Designing a nanobody against a winged helix-turn-helix protein

A tryptophan on one of the target's helices offers a broad aromatic ring for a binder to pack against. The target is a winged helix-turn-helix domain-containing protein from Holdemanella, possibly a single domain of it, and the binder is a 125-residue nanobody. All structures and binding outcomes here come from computation, not experiment.

Target: MLKENIVDDSYLQFQDILLNKKEETLSCKNIKYQLSKYECSILSLLIRSELNTVPIWLVIEKVWQNMVDVDVKTVSLYISYVNRKLKALDSKAYIKFDEENIELCVNI

Starting nanobody: QVQLVESGGGLVQTGGSLRLSCAASGRTLGDSAVGWFRQAPGKEREFVSSISASGGSSFYANSVKGRFTISRDNAKNTVYLQMNSLKAEDTAVYYCAAVEDEVDDTDRFSFYMYWGQGTQVTVSS

Modelled complex:
């Protein structure tokens, strides 16, 4: 058996949350929520990125590649959806939105 | 090596129009998302507009939406920014940037931006 506990990249972890990219689920402790495709893509991109920070325009490019008329308001809306689920999970994690970037952060 | 060159800047009166061009040499822009950014004296560089690699999606800062239009012409390897209804606050050096991004073997995401040298836009009364 040559599999050395290397699993596919379905799972991403940040602090107290676990993202399953294949199932599109977000869990904390033993509670699990289903995510939309866009919510999952935003979280995946943030967790995988250096310093957990991505410029807004790159978020739009990677998440909404072929969509027309996607703007900063669209990103803000989906961030609010993810933050609501994070709060419902009682997670320490949240997404900060500023004028140029989104960042996955930790509350103390 | 990719080099980006902006052109089309200049002096224009309030309410006027300009079209900026971003041309690449050394490689095709058709594989890259391209953005326009601007920097006024004493201010930080800010996002203006971007267009996806496919050309199917365009994005605008709220301050320019409805006045500026980004487009690309892959046959000419060029991205354009049509700026209409110009205002004094649009005065800045305008930069284009192309992005390259990659995912490594450990699923880490990284990106790098190639910047042009900028073209001055001055809007006067």
């Amino acid at each position: 058996m040559l599999k050395e506990n290397i699993v596919d990249d379905s799972y991403l972890q940040f602090q107290d949350i676990l993202l399953n990219k294949k199932e599109e689920t977000l869990s904390c402790k033993n509670i699990k929520y289903q995510l939309s495709k866009y919510e999952c893509s935003i979280l995946s991109l943030l967790i995988r990125s250096e310093l957990n920070t991505v410029p807004i325009w790159l978020v739009i490019e990677k998440v909404w590649q072929n969509m027309v008329d996607v703007d900063v308001k669209t990103v803000s809306l989906y961030i609010s959806y993810v933050n609501r689920k994070l709060k419902a999970l009682d997670s320490k994690a949240y997404i900060k939105f500023d004028e140029e970037n989104i960042e996955l952060c930790v509350n103390i | 090596q990719v080099q980006l060159v902006e052109s089309g800047g200049g002096l224009v009166q309030t309410g006027g129009s300009l079209r900026l061009s971003c041309a690449a040499s050394g490689r095709t822009l058709g594989d890259s998302a391209v953005g326009w950014f601007r920097q006024a004296p004493g201010k930080e560089r800010e996002f203006v507009s971007s267009i996806s690699a496919s050309g199917g999606s365009s994005f605008y800062a709220n301050s320019v939406k409805g006045r500026f239009t980004i487009s690309r012409d892959n046959a000419k390897n060029t991205v354009y920014l049509q700026m209409n209804s110009l205002k004094a606050e649009d005065t800045a050096v305008y930069y284009c940037a192309a992005v390259e991004d990659e995912v490594d073997d450990t699923d880490r995401f990284s990106f790098y931006m190639y910047w042009g040298q900028g073209t001055q836009v001055t809007v006067s009364s």

Numbering runs sequentially along each chain, with no antibody scheme. Edits are always to the binder, and each candidate is compared with the reference, the best design so far.

Binder D107, in CDR3, forms salt bridges with target K21 and R48 and a backbone hydrogen bond to R48, while lying near the like-charged target D9. Should we expect D107G to leave binding intact, or change it?

Result: The prediction changes for the worse, with no dependable pose. Glycine removes the charge pairing and may loosen the loop. The starting design remains the reference.

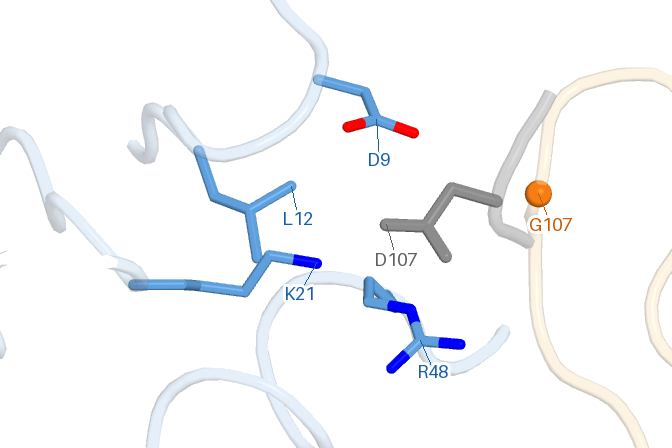
D107G near target D9, K21 and R48, with the old side chain gray, the new one orange and target residues blue. Each close-up shows one of several predicted models, with close polar atoms joined by dashes; the discussion ignores those that don't recur across predictions.

In CDR3, binder D101 forms a salt bridge with target K62, F111 rests on target P55 and L58, and M113 on target W57. Does D101V/F111W/M113Q lose affinity?

Result: No, it gains predicted affinity and becomes the reference. V101 packs on target L58. W111 covers target T53, V54 and P55 and hydrogen-bonds to the T53 backbone, while Q113 packs against and hydrogen-bonds to target W57. Binder A33 also reaches that ring, though F109 leaves target L58 and K62. Packing combined with hydrogen bonding plausibly outweighs the lost salt bridge, but no single edit can be credited.

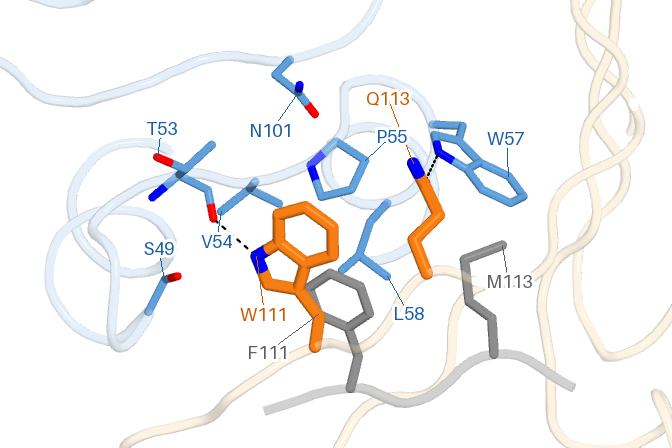
F111W/M113Q beside target T53, V54, P55 and W57.

Binder V99 lies against target W57, and R108 grazes target R48, S49 and E50. Binder F109 packs on target L45, R48 and S49, pairing its backbone with those of R48 and E50. Would V99L/R108V/F109I be a step backward?

Result: Yes, predicted binding worsens greatly. No reliable pose emerges, and this candidate alone cannot say which edit is responsible.

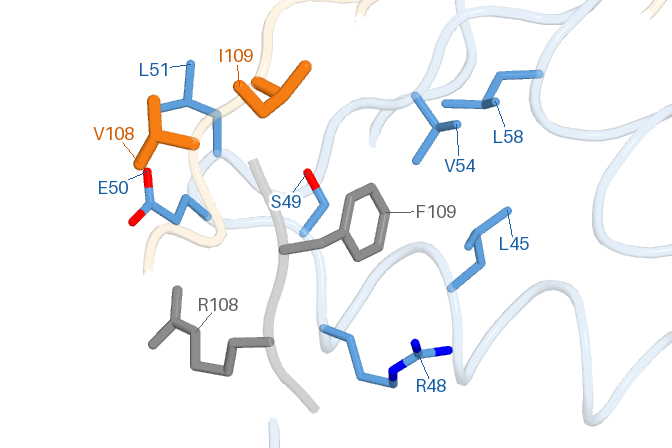
R108V/F109I laid onto the earlier pose, near target L45, R48, S49 and E50.

Binder G35 and A98 only brush target W57, while F59 in CDR2 rests on target I60. Does G35K/F59L/A98V improve binding?

Result: No, modelled binding is worse and the pose is uncertain. Larger side chains may crowd the tryptophan, or leucine may cover I60 less well.

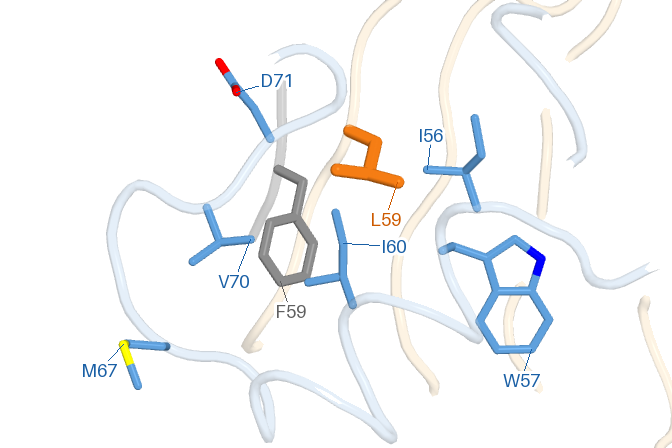
F59L near target W57, I60 and V70.

Binder S110 sits against E50 in a target loop. Is the S110R variant going to bind worse?

Result: Yes, it is expected to, and it finds no convincing pose. Arginine could in principle pair with the glutamate, but may be too long for this spot.

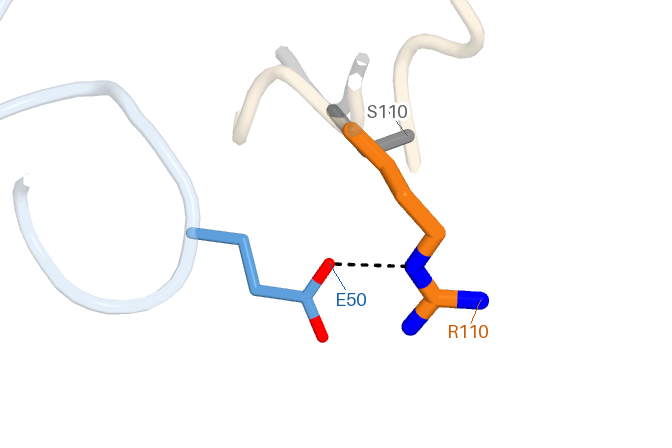
S110R beside target E50.

Binder S50 packs on target W57, S57 skims target N66, and S110 meets target E50. How does S50M/S57E/S110G rate: helps, hurts, or neutral?

Result: It hurts predicted binding. M50 reaches target W57 and E61, but E57 only skims target Q65 and N66, and G110 hardly meets target E50. Binder F59 loses target I60. The contacts gained, including some from the framework, apparently fail to make up for these losses.

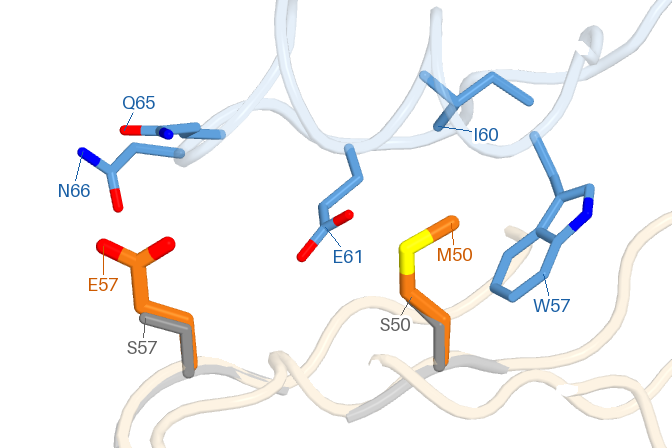
S50M/S57E near target W57, E61, Q65 and N66, with the old binder laid onto the new pose.

Binder S52, in CDR2, leans on target E61. Should we expect S52G to leave binding intact, or change it?

Result: Predicted binding stays about the same. Glycine scarcely reaches target E61, while binder V99 picks up target L58, so the serine seems dispensable. The edit is not kept.

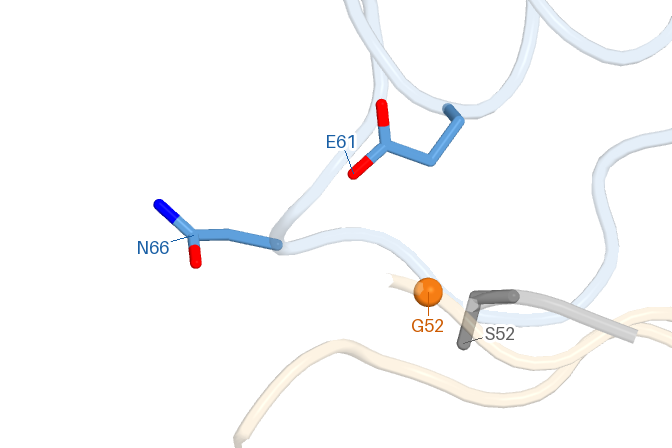
S52G near target E61 and N66.

Binder A53 makes only glancing contact with target E61. Does A53D lose affinity?

Result: Yes, computed affinity falls. D53 gains a backbone hydrogen bond to target E61 but brings two negative charges together, and binder V101 loses target L58. Repulsion probably costs more than the bond returns.

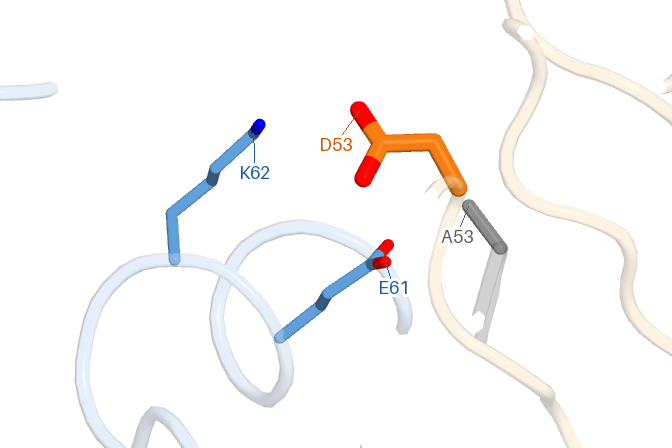
A53D near target E61 and K62.

Binder R108 lies at the fringe of target R48, S49 and E50. Would R108Y be a step backward?

Result: Yes, a large one in the prediction, with no trustworthy pose. The arginine's faint contacts do not explain so big an effect.

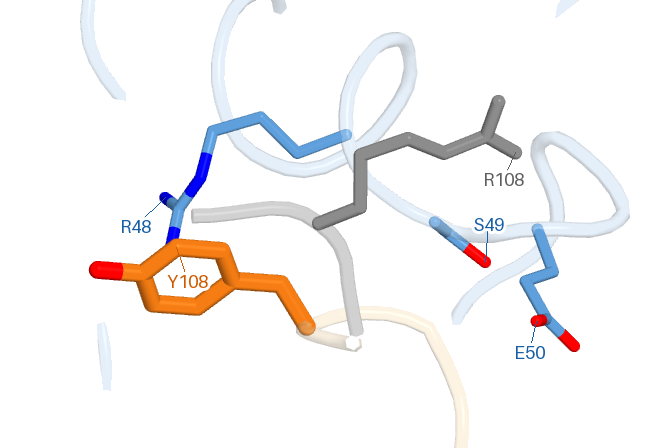
R108Y laid onto the earlier pose, beside target R48, S49 and E50.

Threonine offers a smaller side chain at the same lightly touching position. Does R108T improve binding?

Result: No, modelled binding is far worse, again without a settled pose. Since both a large and a small neutral residue do poorly, the arginine may supply a useful charge or help shape CDR3.

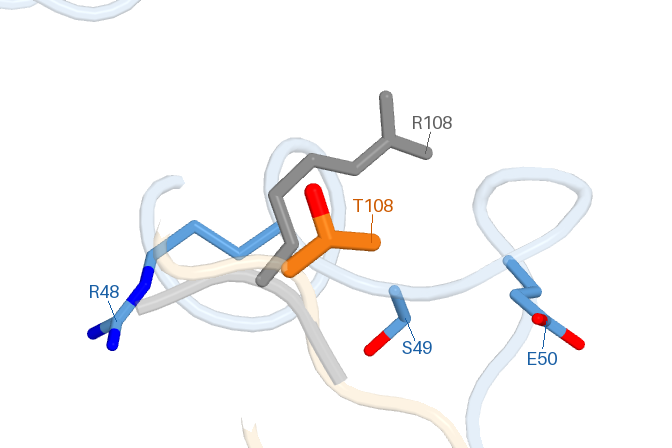
R108T beside target R48, S49 and E50.

Binder A33 touches target W57, D107 pairs with target K21 and R48, and F109 lies on target L45, R48 and S49. Is A33Y/D107E/F109K going to bind worse?

Result: Yes, far worse by prediction, and it cannot be placed with confidence. Lysine beside target L45 and R48 seems a poor match, though the bulky tyrosine or longer acid could also contribute.

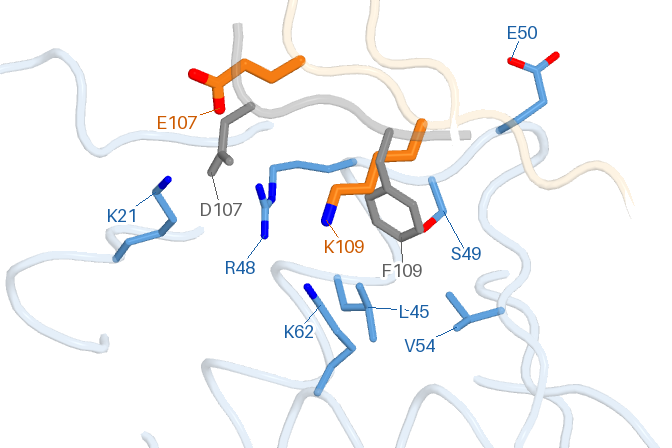
D107E/F109K near target K21, L45, R48 and S49.

Binder E100 has no lasting target contact, while R108 brushes the stretch from target R48 to E50 and F109 pairs its backbone with it. How does E100D/R108V/F109I rate: helps, hurts, or neutral?

Result: It hurts predicted binding badly, leaving no clear pose. Losing R108 is the leading suspect, given the single edits there.

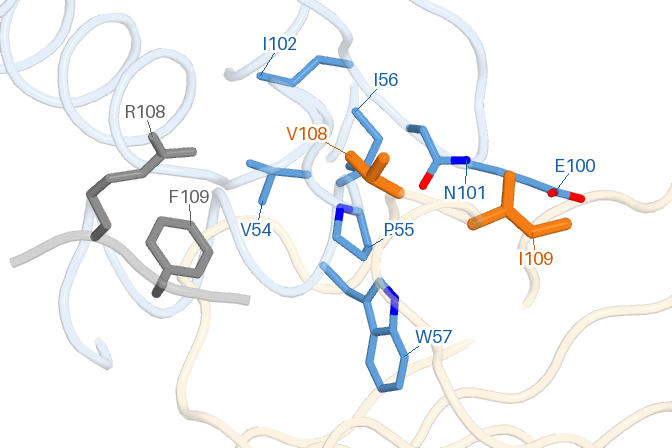
R108V/F109I laid onto the earlier pose, with target V54, P55, I56 and W57 drawn.

Binder V99 packs against target W57. Should we expect V99L alone to leave binding intact, or change it?

Result: The prediction changes for the better, and this becomes the reference. L99 keeps target W57 and adds L58, suggesting that the longer side chain fills this hydrophobic patch more fully. It is therefore unlikely to have caused the earlier drop with V99L/R108V/F109I.

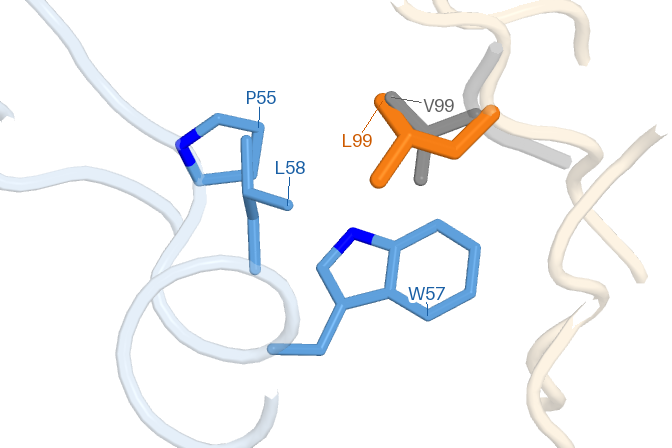
V99L beside target P55, W57 and L58.

In this reference, binder D107 holds target R48 through packing, a salt bridge and a backbone hydrogen bond. Does D107G lose affinity here?

Result: Yes, predicted affinity is lost. The backbone bond survives, but the packing and salt bridge go. New contacts from binder F59 to target V70 and binder K65 to target D71 do not appear to compensate. Both glycine candidates point to the value of the acidic side chain.

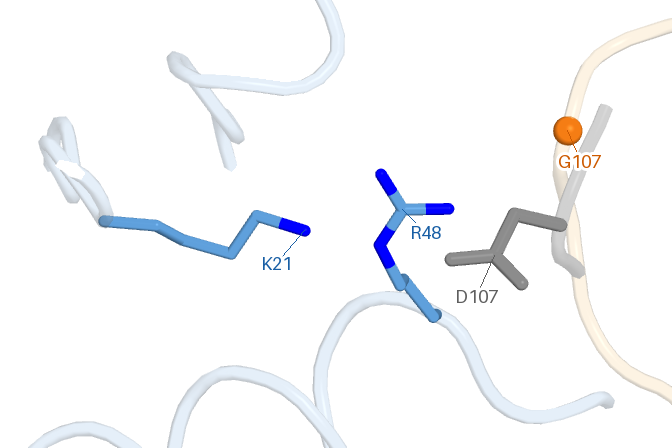
D107G near target K21 and R48.

Binder T106 makes no consistent contact with the target. Would T106A be a step backward?

Result: Yes, computed binding worsens. Alanine makes no steady contact either, and binder E44 loses touch with target E99. The contacts offer little explanation, though threonine may support the loop's shape.

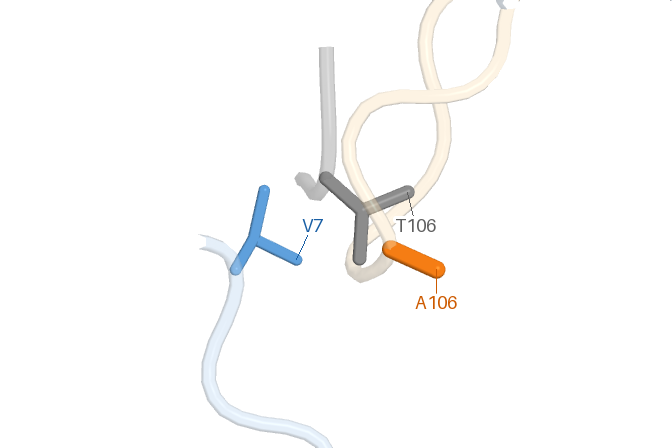
T106A with target V7.

Binder A33, in CDR1, now just grazes target W57 and E61. Does A33L improve binding?

Result: Yes, predicted binding improves, making this the reference. L33 packs on both residues, and binder L99 gains target P55. Binder W111 loses target V54 and D107 nears target D9, but filling the space beside the tryptophan seems to matter more.

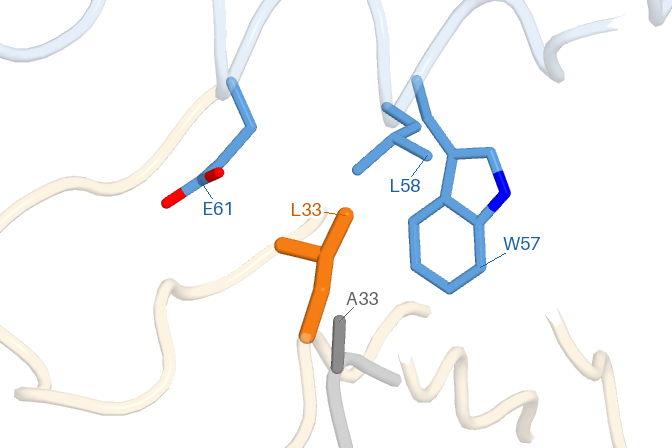
A33L beside target W57, L58 and E61.

Binder G35 sits at the edge of target W57. Is G35Y going to bind worse?

Result: Yes, it is modelled as worse. Tyrosine finds no stable target contact, and binder L33, S50 and A97 all lose target W57. The added bulk probably disturbs the pocket that receives the ring.

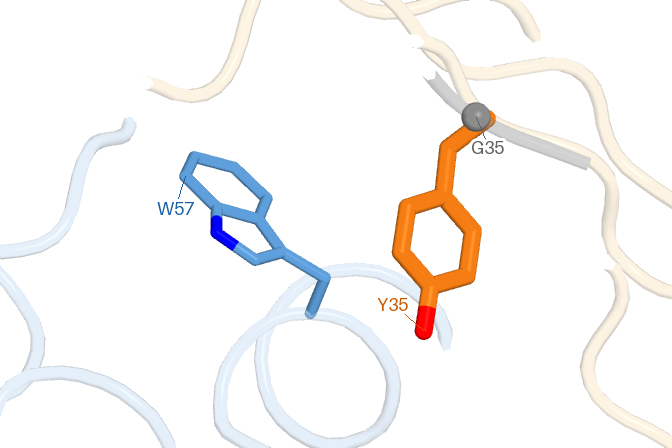
G35Y near target W57.

Binder F109 rests on target L45, R48 and S49, with backbone bonds to target R48 and E50. How does F109I alone rate: helps, hurts, or neutral?

Result: It is roughly neutral in the prediction and is not kept. Isoleucine preserves the backbone bonds and the packing on target R48 and S49, but misses L45, and binder L99 loses target P55. The ring seems replaceable, which casts further suspicion on R108V in the earlier combinations.

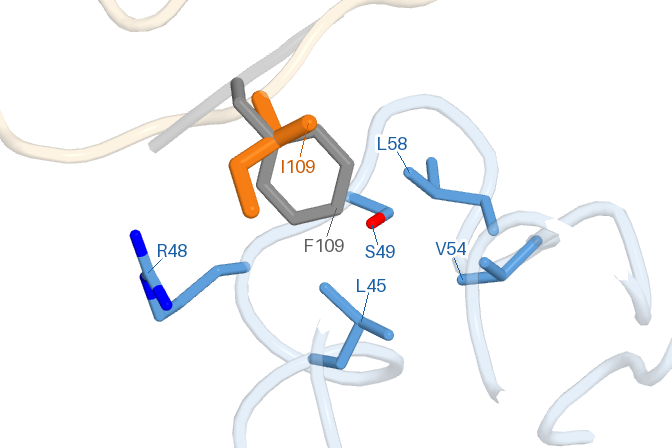
F109I near target L45, R48 and S49.

The best design overall carries A33L/V99L/D101V/F111W/M113Q. It is predicted to bind far better than the start, with moderate confidence in the modelled interface.

Final nanobody: QVQLVESGGGLVQTGGSLRLSCAASGRTLGDSLVGWFRQAPGKEREFVSSISASGGSSFYANSVKGRFTISRDNAKNTVYLQMNSLKAEDTAVYYCAALEVEVDDTDRFSWYQYWGQGTQVTVSS

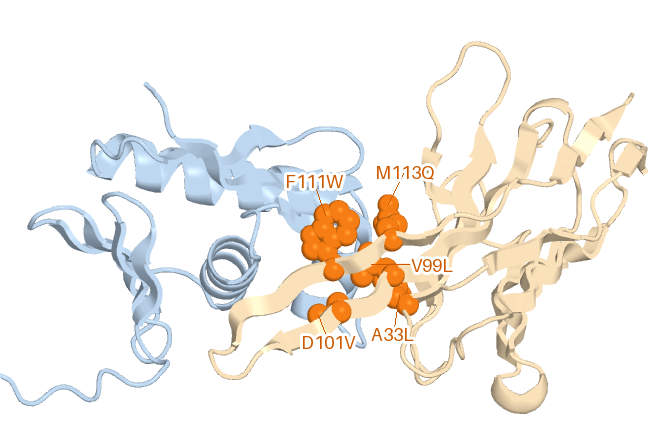
The final complex, with the target pale blue, the binder pale orange and side chains that differ from the start as orange spheres.

The predictions favor a snug, largely hydrophobic pocket for target W57, formed by binder L33, F37, F47, S50, A97, L99 and Q113. Leucines suit positions 33 and 99, while glycine at 35 seems to leave necessary room. Binder F59 covers target I60. V101, W111 and Q113, favored as a set, add packing on target L58 and hydrogen bonds to target T53 and W57.

Along target R48 to E50, the predictions favor aspartate at binder 107, a hydrophobic residue with its backbone paired at 109, and serine at 110. They also favor keeping binder R108 and T106, despite their scant contact. They disfavor a bulky residue at binder 35, an acid at 53 beside target E61, and arginine at 110.